Replacements in a minibinder against a Chloroflexota NADP-binding domain protein

An isoleucine on an exposed strand marked the binding site of the target, a 6-phosphogluconate dehydrogenase NADP-binding domain-containing protein from Chloroflexota. All structures and changes in binding described here were predicted, and none was measured.

Target sequence: MKLRVGFIGLGEMGKWMALNVGKAGFPLTVYDIRPDAVKVLVESGAKAAESPADVAEKTDCVMLSLPDTQAVEDVIWGENGLMNRLSSGSILVDLSTINYTADRFRVQPQFNSHR

Starting minibinder, 68 residues: SNNIRGRVYLYGSKDFEITSATYDPKKDISTLNVYDRKKKSGYRFTIKQDGDKVTLKLEQGKKPFPPQ

Computed backbone of the complex, before any changes:
């Protein structure tokens, strides 16, 4: 069974990364506030989500590519954010460029709902 | 400095394991290996930065991916 992938943030880098996920044959659900970016991904076979929470509900792994820390925090903890629907066993991968000196994955402990 | 930064959050599951998280400075490649013990599925995320180009590759297999 292929991992169901969510992708939030379809700017210049995010759009290409999301397209690569789809081309590799992973079921893909996308979200961005800009309709033109979403349309590109839908035309390539992705599904559009209504919100970050909708992405989390429909997928096993959510990837983020967002312009700044506030956008990331809004997507995770905001109204209709990921934390409202993240299920046990979900993966969240933040690929955002919020620290230009970081050049590797940062592994963190498991979340709990303690906000 | 790189424009790519990854964070991994394993929400609420003891069945997921980060089996490798590496960075190759010669090739500017970041690799994350995850294994789901319940589904017996391995995943490898590869992020390569080449100048101003960034690529993401996601692979899935039945075994843990080897360390870098």
């Amino acid at each position: 069974m292929k991992l169901r992938v969510g992708f939030i943030g379809l700017g210049e880098m995010g759009k290409w990364m999301a397209l690569n996920v789809g081309k590799a044959g992973f079921p893909l659900t996308v979200y961005d506030i800009r309709p033109d970016a979403v349309k590109v991904l839908v035309e390539s076979g992705a599904k559009a989500a209504e919100s970050p929470a909708d992405v989390a509900e429909k997928t096993d792994c959510v990837m983020l590519s967002l312009p700044d820390t506030q956008a990331v925090e809004d997507v995770i903890w905001g109204e209709n954010g990921l934390m409202n629907r993240l299920s046990s066993g979900s993966i969240l991968v933040d690929l955002s460029t919020i620290n230009y000196t970081a050049d590797r994955f940062r592994v963190q402990p498991q979340f709990n709902s303690h906000r | 400095s790189n424009n790519i930064r990854g964070r991994v959050y394993l929400y609420g599951s003891k069945d997921f394991e980060i089996t490798s998280a590496t960075y190759d400075p010669k090739k500017d490649i970041s690799t994350l290996n995850v294994y789901d013990r319940k589904k017996k599925s391995g995943y490898r995320f590869t992020i390569k930065q080449d100048g101003d180009k960034v690529t993401l590759k996601l692979e899935q297999g039945k075994k843990p991916f080897p360390p870098q």

The binder's first strand paired with the target through backbone hydrogen bonds from R7, Y9 and Y11 to target D94, L92, S90 and G89, on either side of that isoleucine, I91. The fourth and fifth strands covered a neighboring nonpolar surface. Each mutant was made from, and compared with, the reference, meaning the best design up to that point.

G6L replaced a binder loop glycine whose backbone hydrogen-bonded to target R106. The mutant ranked higher and became the reference. L6 rested against target L95 and F105, and its backbone now bonded to R104. The added side chain probably covered nonpolar surface that glycine had left open.

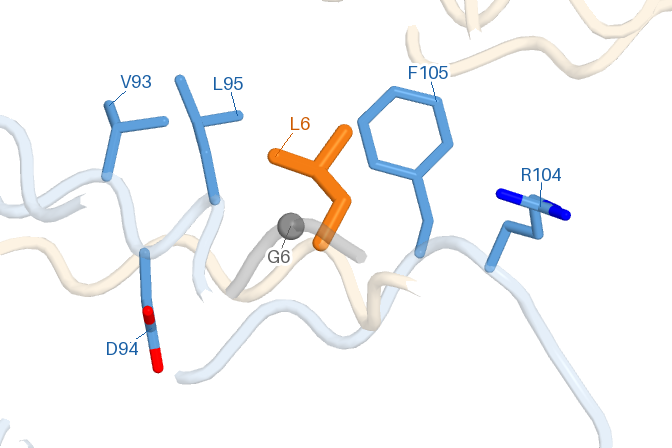
G6L, with the old residue in gray, the new side chain in orange and target V93, D94, L95, R104 and F105 in blue. Here and below, any dashes link polar atoms that lie close in one sampled model; the discussion ignores those that don't recur across predictions.

L6Y put tyrosine in place of that leucine between target L95 and F105. Predicted affinity was essentially unchanged, and leucine stayed. Y6 kept only the L95 contact, the binder shifted, and its N3 and R5 lost contacts around target I98. A large ring seemed to be tolerated through rearrangement.

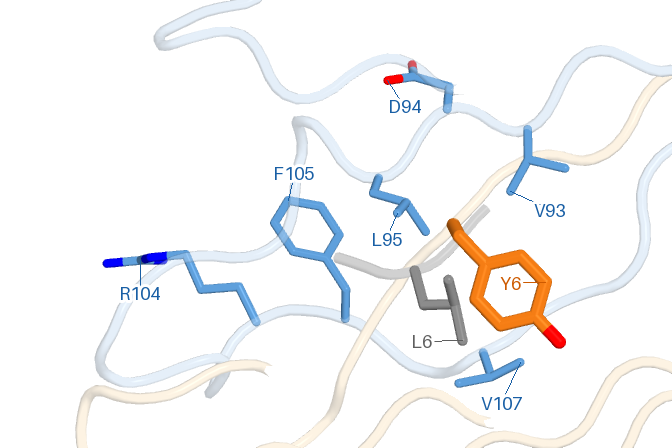
L6Y beside target L95, R104, F105 and V107.

L58V shortened a residue of the binder's fifth strand that lay against target F26. This mutant came out behind in the prediction and was dropped. Valine still reached F26, although binder N3 and L6 lost their packing with target Y100 and L95, respectively. The shorter, branched side chain may have filled the space less well.

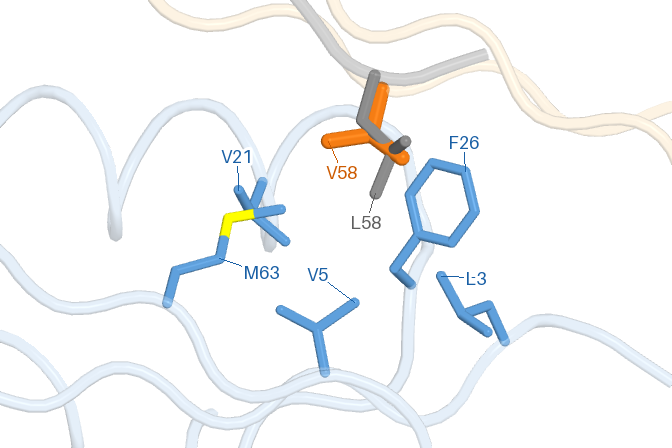
L58V among target L3, V5, V21, F26 and M63.

N3F+V8D changed binder N3, which touched target Y100 and bonded to the I98 backbone, and V8, whose backbone paired with target R106 and Q108. Predicted affinity fell, and neither replacement was kept. F3 only grazed target S96, T97 and D103, as D8 did L92 and Q108. Lost backbone pairing and a charge in the first strand were both plausible causes, but they could not be separated.

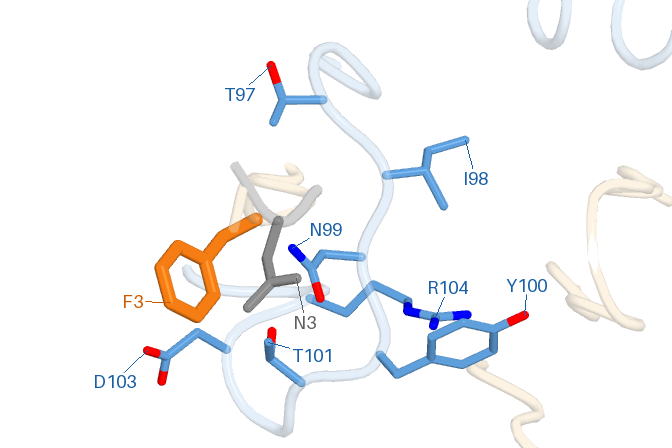
N3F near target T97, I98, Y100 and D103.

L6F+L58E replaced the binder leucine that met target L95 and F105 and the one that met F26. The pair ranked far lower, so both leucines remained. No reliable binding arrangement emerged from which to read contacts. Burying glutamate near F26 could have been costly, though phenylalanine was never tested alone and may have contributed.

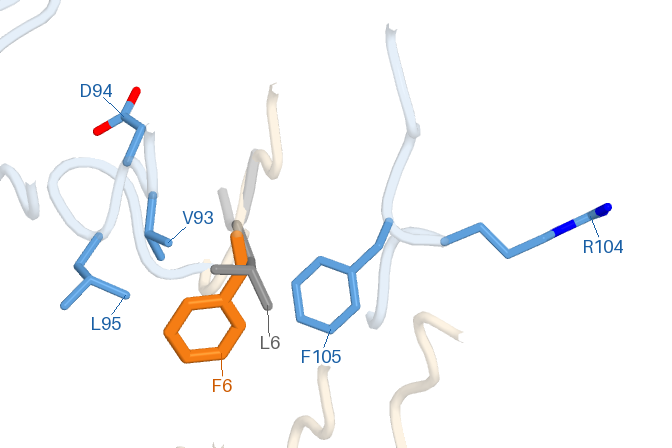
L6F with target V93, D94, L95, R104 and F105.

Y9Q+F45D exchanged two binder aromatics: Y9, lying on target L92, Q108 and F111, and F45, which reached target C61, M63 and V93 from the fourth strand. The combination was computed to be highly unfavorable and was discarded. The binder could no longer be placed with confidence. Losing both rings while bringing a charge to a nonpolar patch probably undermined the interface, with each replacement's share unknown.

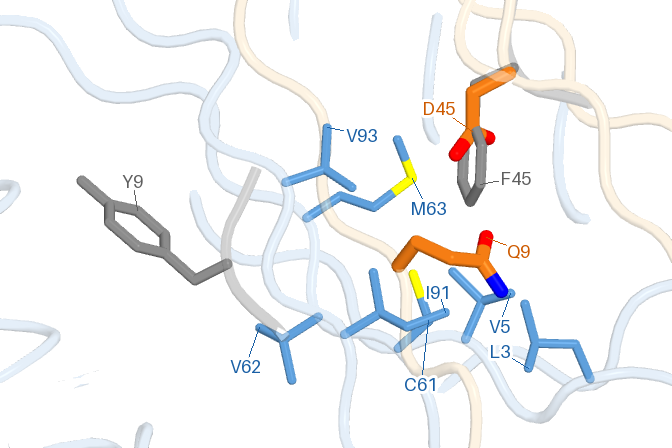
Y9Q+F45D laid onto the earlier design's pose, with target C61, M63, I91 and V93.

I4V+I47L altered two binder isoleucines, in the opening loop and the fourth strand, that both touched target L95. Predicted affinity rose, and both replacements joined G6L in the reference. V4 contacted target M13 as well as L95, whereas L47 only brushed M17 and L95. Binder V8 gained target V93, while L6 left L95 and backbone bonds to target R106 and Q108 were lost. The nonpolar cluster may have settled into a better fit, but neither replacement could be credited alone.

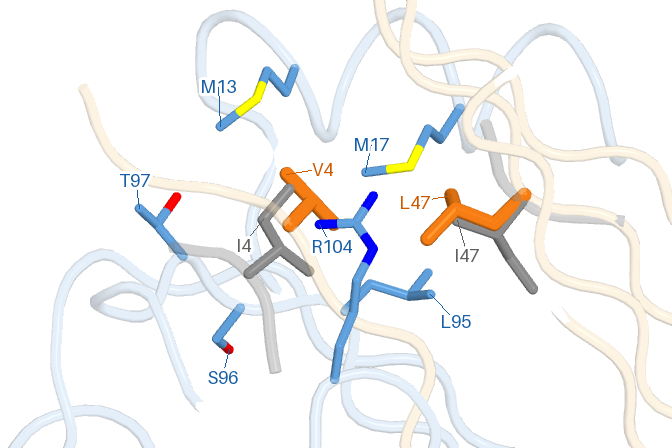
I4V+I47L near target M13, M17 and L95.

Y43W enlarged a ring on the binder's fourth strand that sat against target L3 and I91. The mutant was expected to be a much weaker binder, and tyrosine was retained. Tryptophan touched the same residues, while the salt bridge from binder R7 to target D94 disappeared. The bulkier ring may have fitted poorly, but the contacts did not explain so large an effect.

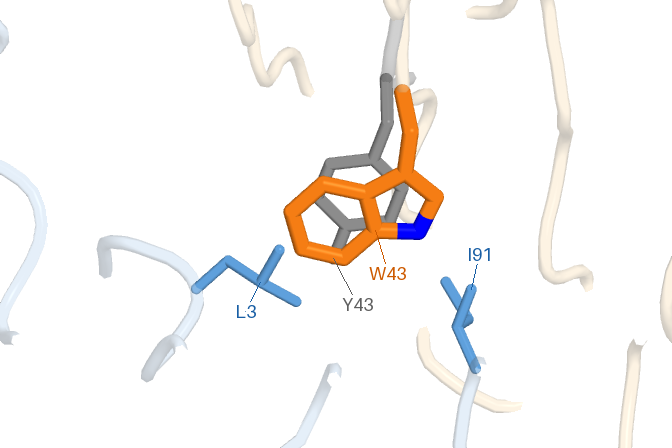
Y43W against target L3 and I91.

G12F added a side chain just beyond the binder's first strand, where the glycine backbone hydrogen-bonded to target S88. It ranked about level with the reference and was not adopted. F12 made only glancing contact with target S88 and G89, and binder V54 picked up target M17. The ring apparently found little surface to cover.

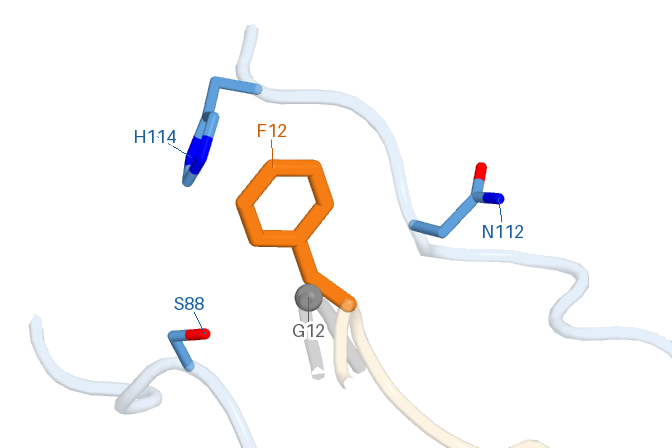
G12F near target S88, N112 and H114.

L56Q placed an amide in the binder's fifth strand, where leucine had contacted target M17, M63 and L95. The replacement was computed to be unfavorable and was set aside. Q56 kept both methionines but lost L95, and new contacts by binder R7, F45 and L58 did not compensate. A polar group was probably ill suited to these oily surroundings.

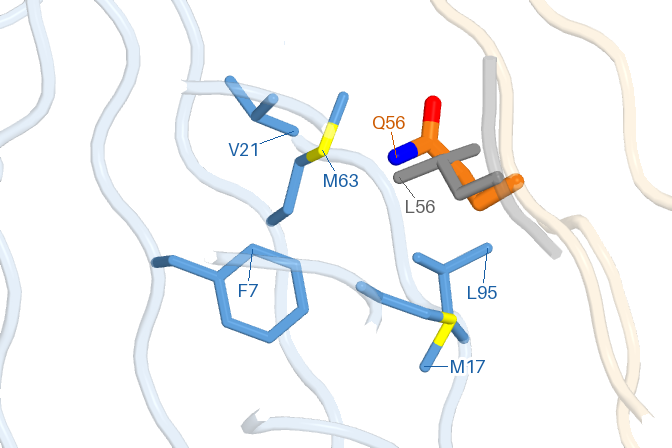
L56Q among target F7, M17, V21, M63 and L95.

L6Q+L10A replaced binder L6, by then resting on target F105 alone, and L10, which covered target I91 and bonded to the F111 backbone. The mutant ranked lower and was not kept. The binder shifted, leaving Q6 in faint contact with target L95 and A10 with Q108. Its V4 and V8 also lost packing, although Y9, Y11 and S13 gained some. Reduced nonpolar coverage at either or both replaced positions was a likely cause.

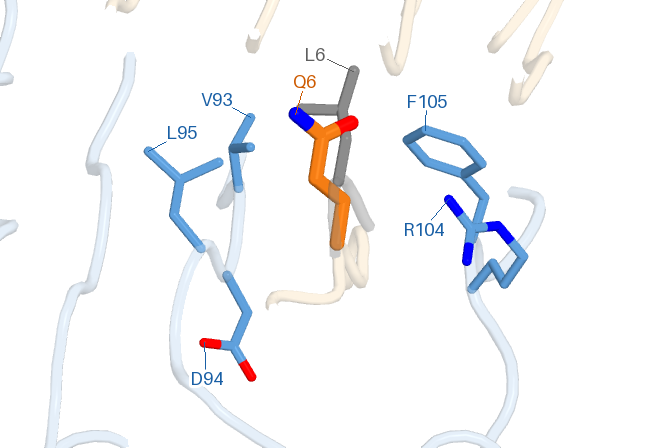
L6Q beside target V93, D94, L95, R104 and F105.

K39L removed the charge of a binder loop lysine that formed a salt bridge with target D60. Predicted affinity fell, so lysine stayed. Leucine made no lasting contact with the target, suggesting that the value of this position lay in its charge pairing.

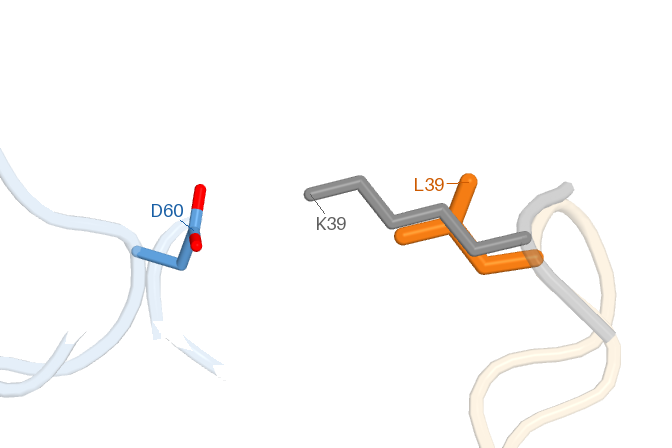
K39L and target D60.

L6V put a smaller nonpolar residue where the binder's leucine met target F105. In the prediction it came out behind, leaving the reference unchanged. Valine touched both L95 and F105, so lost contacts did not account for the result. Branching next to the backbone, which leucine and tyrosine both lack, may have suited the loop less well.

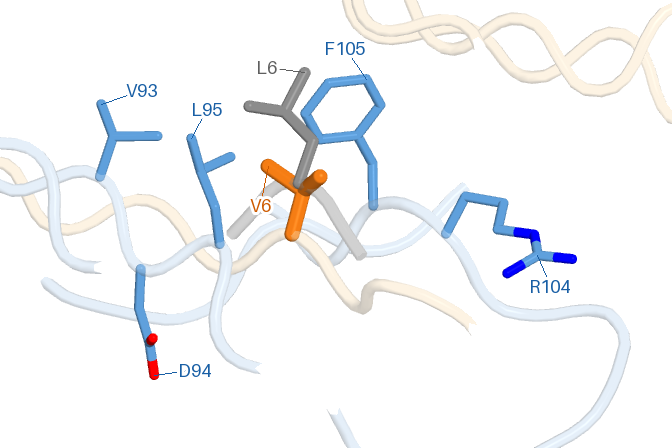
L6V with target V93, D94, L95, R104 and F105.

R5M+Q60N changed binder R5, a loop residue against target R104, and Q60, a fifth-strand residue that hydrogen-bonded to the backbone of target M1 and L3 and touched K2 and F26. A much weaker binder was expected, and both replacements were dropped. M5 spread over target I98, Y100, D103 and R104, while N60 retained only F26. Asparagine, one carbon shorter than glutamine, probably could not reach the backbone, although a cost from R5M could not be excluded.

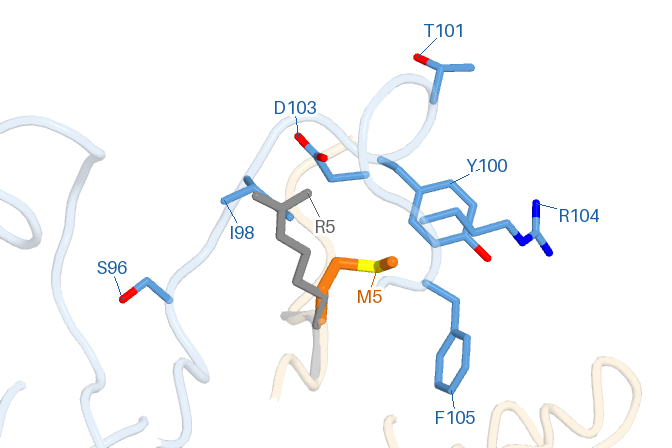
R5M near target I98, Y100, D103 and R104.

F16L exchanged a ring on the binder's second strand, in contact with target G89 and I91, for a smaller aliphatic side chain. The mutant came out far ahead in the prediction and became the reference. L16 touched the same residues, and the salt bridge between binder R7 and target D94 was lost, so the contacts did not explain the gain. Leucine may have fitted more comfortably beside I91. Since Y43W had lost the same bridge with the opposite outcome, that bridge was unlikely to be decisive.

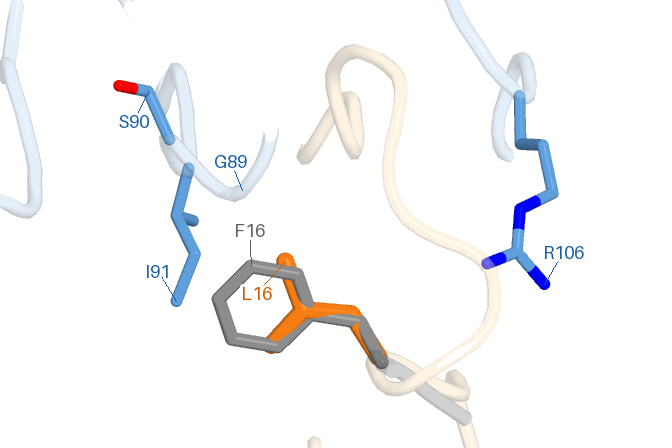
F16L beside target G89, S90, I91 and R106.

P66K introduced a charge in the binder's tail, where proline had no persistent contact with the target. The ranking hardly moved, and proline was kept. Lysine likewise found no steady partner, while binder L32 gained target H114 and Y9 lost target V107. The position probably lay too far from the interface to matter much.

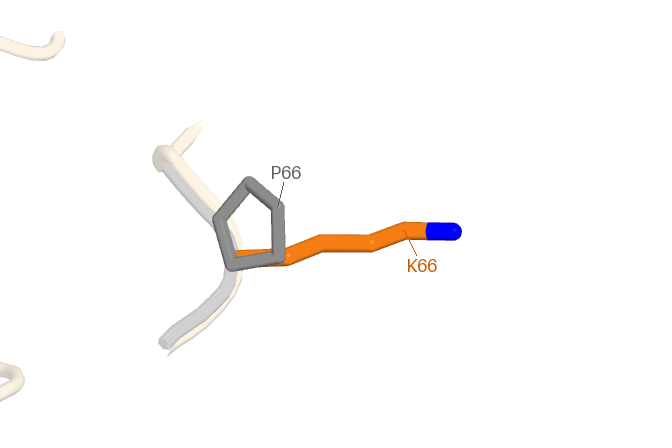
P66K, with no target residue close enough to be drawn.

The best design overall was I4V+G6L+F16L+I47L, which ranked far higher than the starting design and had a confidently predicted interface.

Its sequence: SNNVRLRVYLYGSKDLEITSATYDPKKDISTLNVYDRKKKSGYRFTLKQDGDKVTLKLEQGKKPFPPQ

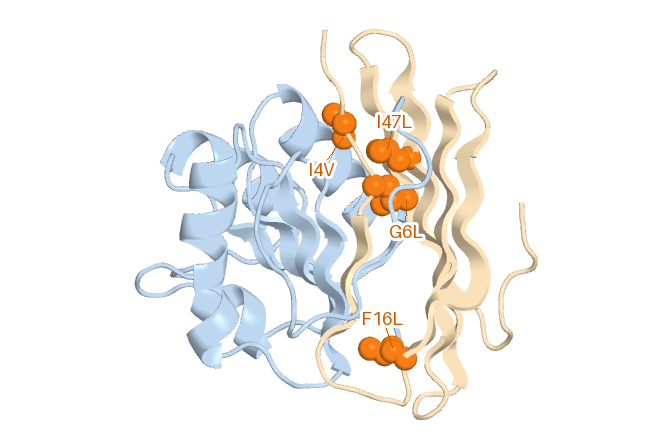
The whole final complex, with the target in pale blue, the binder in pale orange and the side chains that differ from the start as orange spheres.

The predictions favored a binder whose first strand paired with the target backbone through R7, Y9 and Y11, supported by nonpolar side chains: L10, L16 and Y43 around target I91, F45 over C61, M63 and V93, L56 against M17, M63 and L95, and L58 on F26. Shape appeared to matter alongside hydrophobicity. Leucine was much preferred to phenylalanine at binder position 16, and tyrosine to tryptophan at 43. Position 6 did best with leucine or tyrosine, and V4 and L47 were favored as a pair. Among polar contacts, the predictions supported binder K39 opposite target D60 and, less certainly, Q60 against the target's N-terminal backbone.

They argued against glycine at binder position 6, valine at 6 or 58, glutamine at 56 and leucine at 39. Acidic residues at 8, 45 and 58 also looked best avoided, although each was tested only alongside another replacement.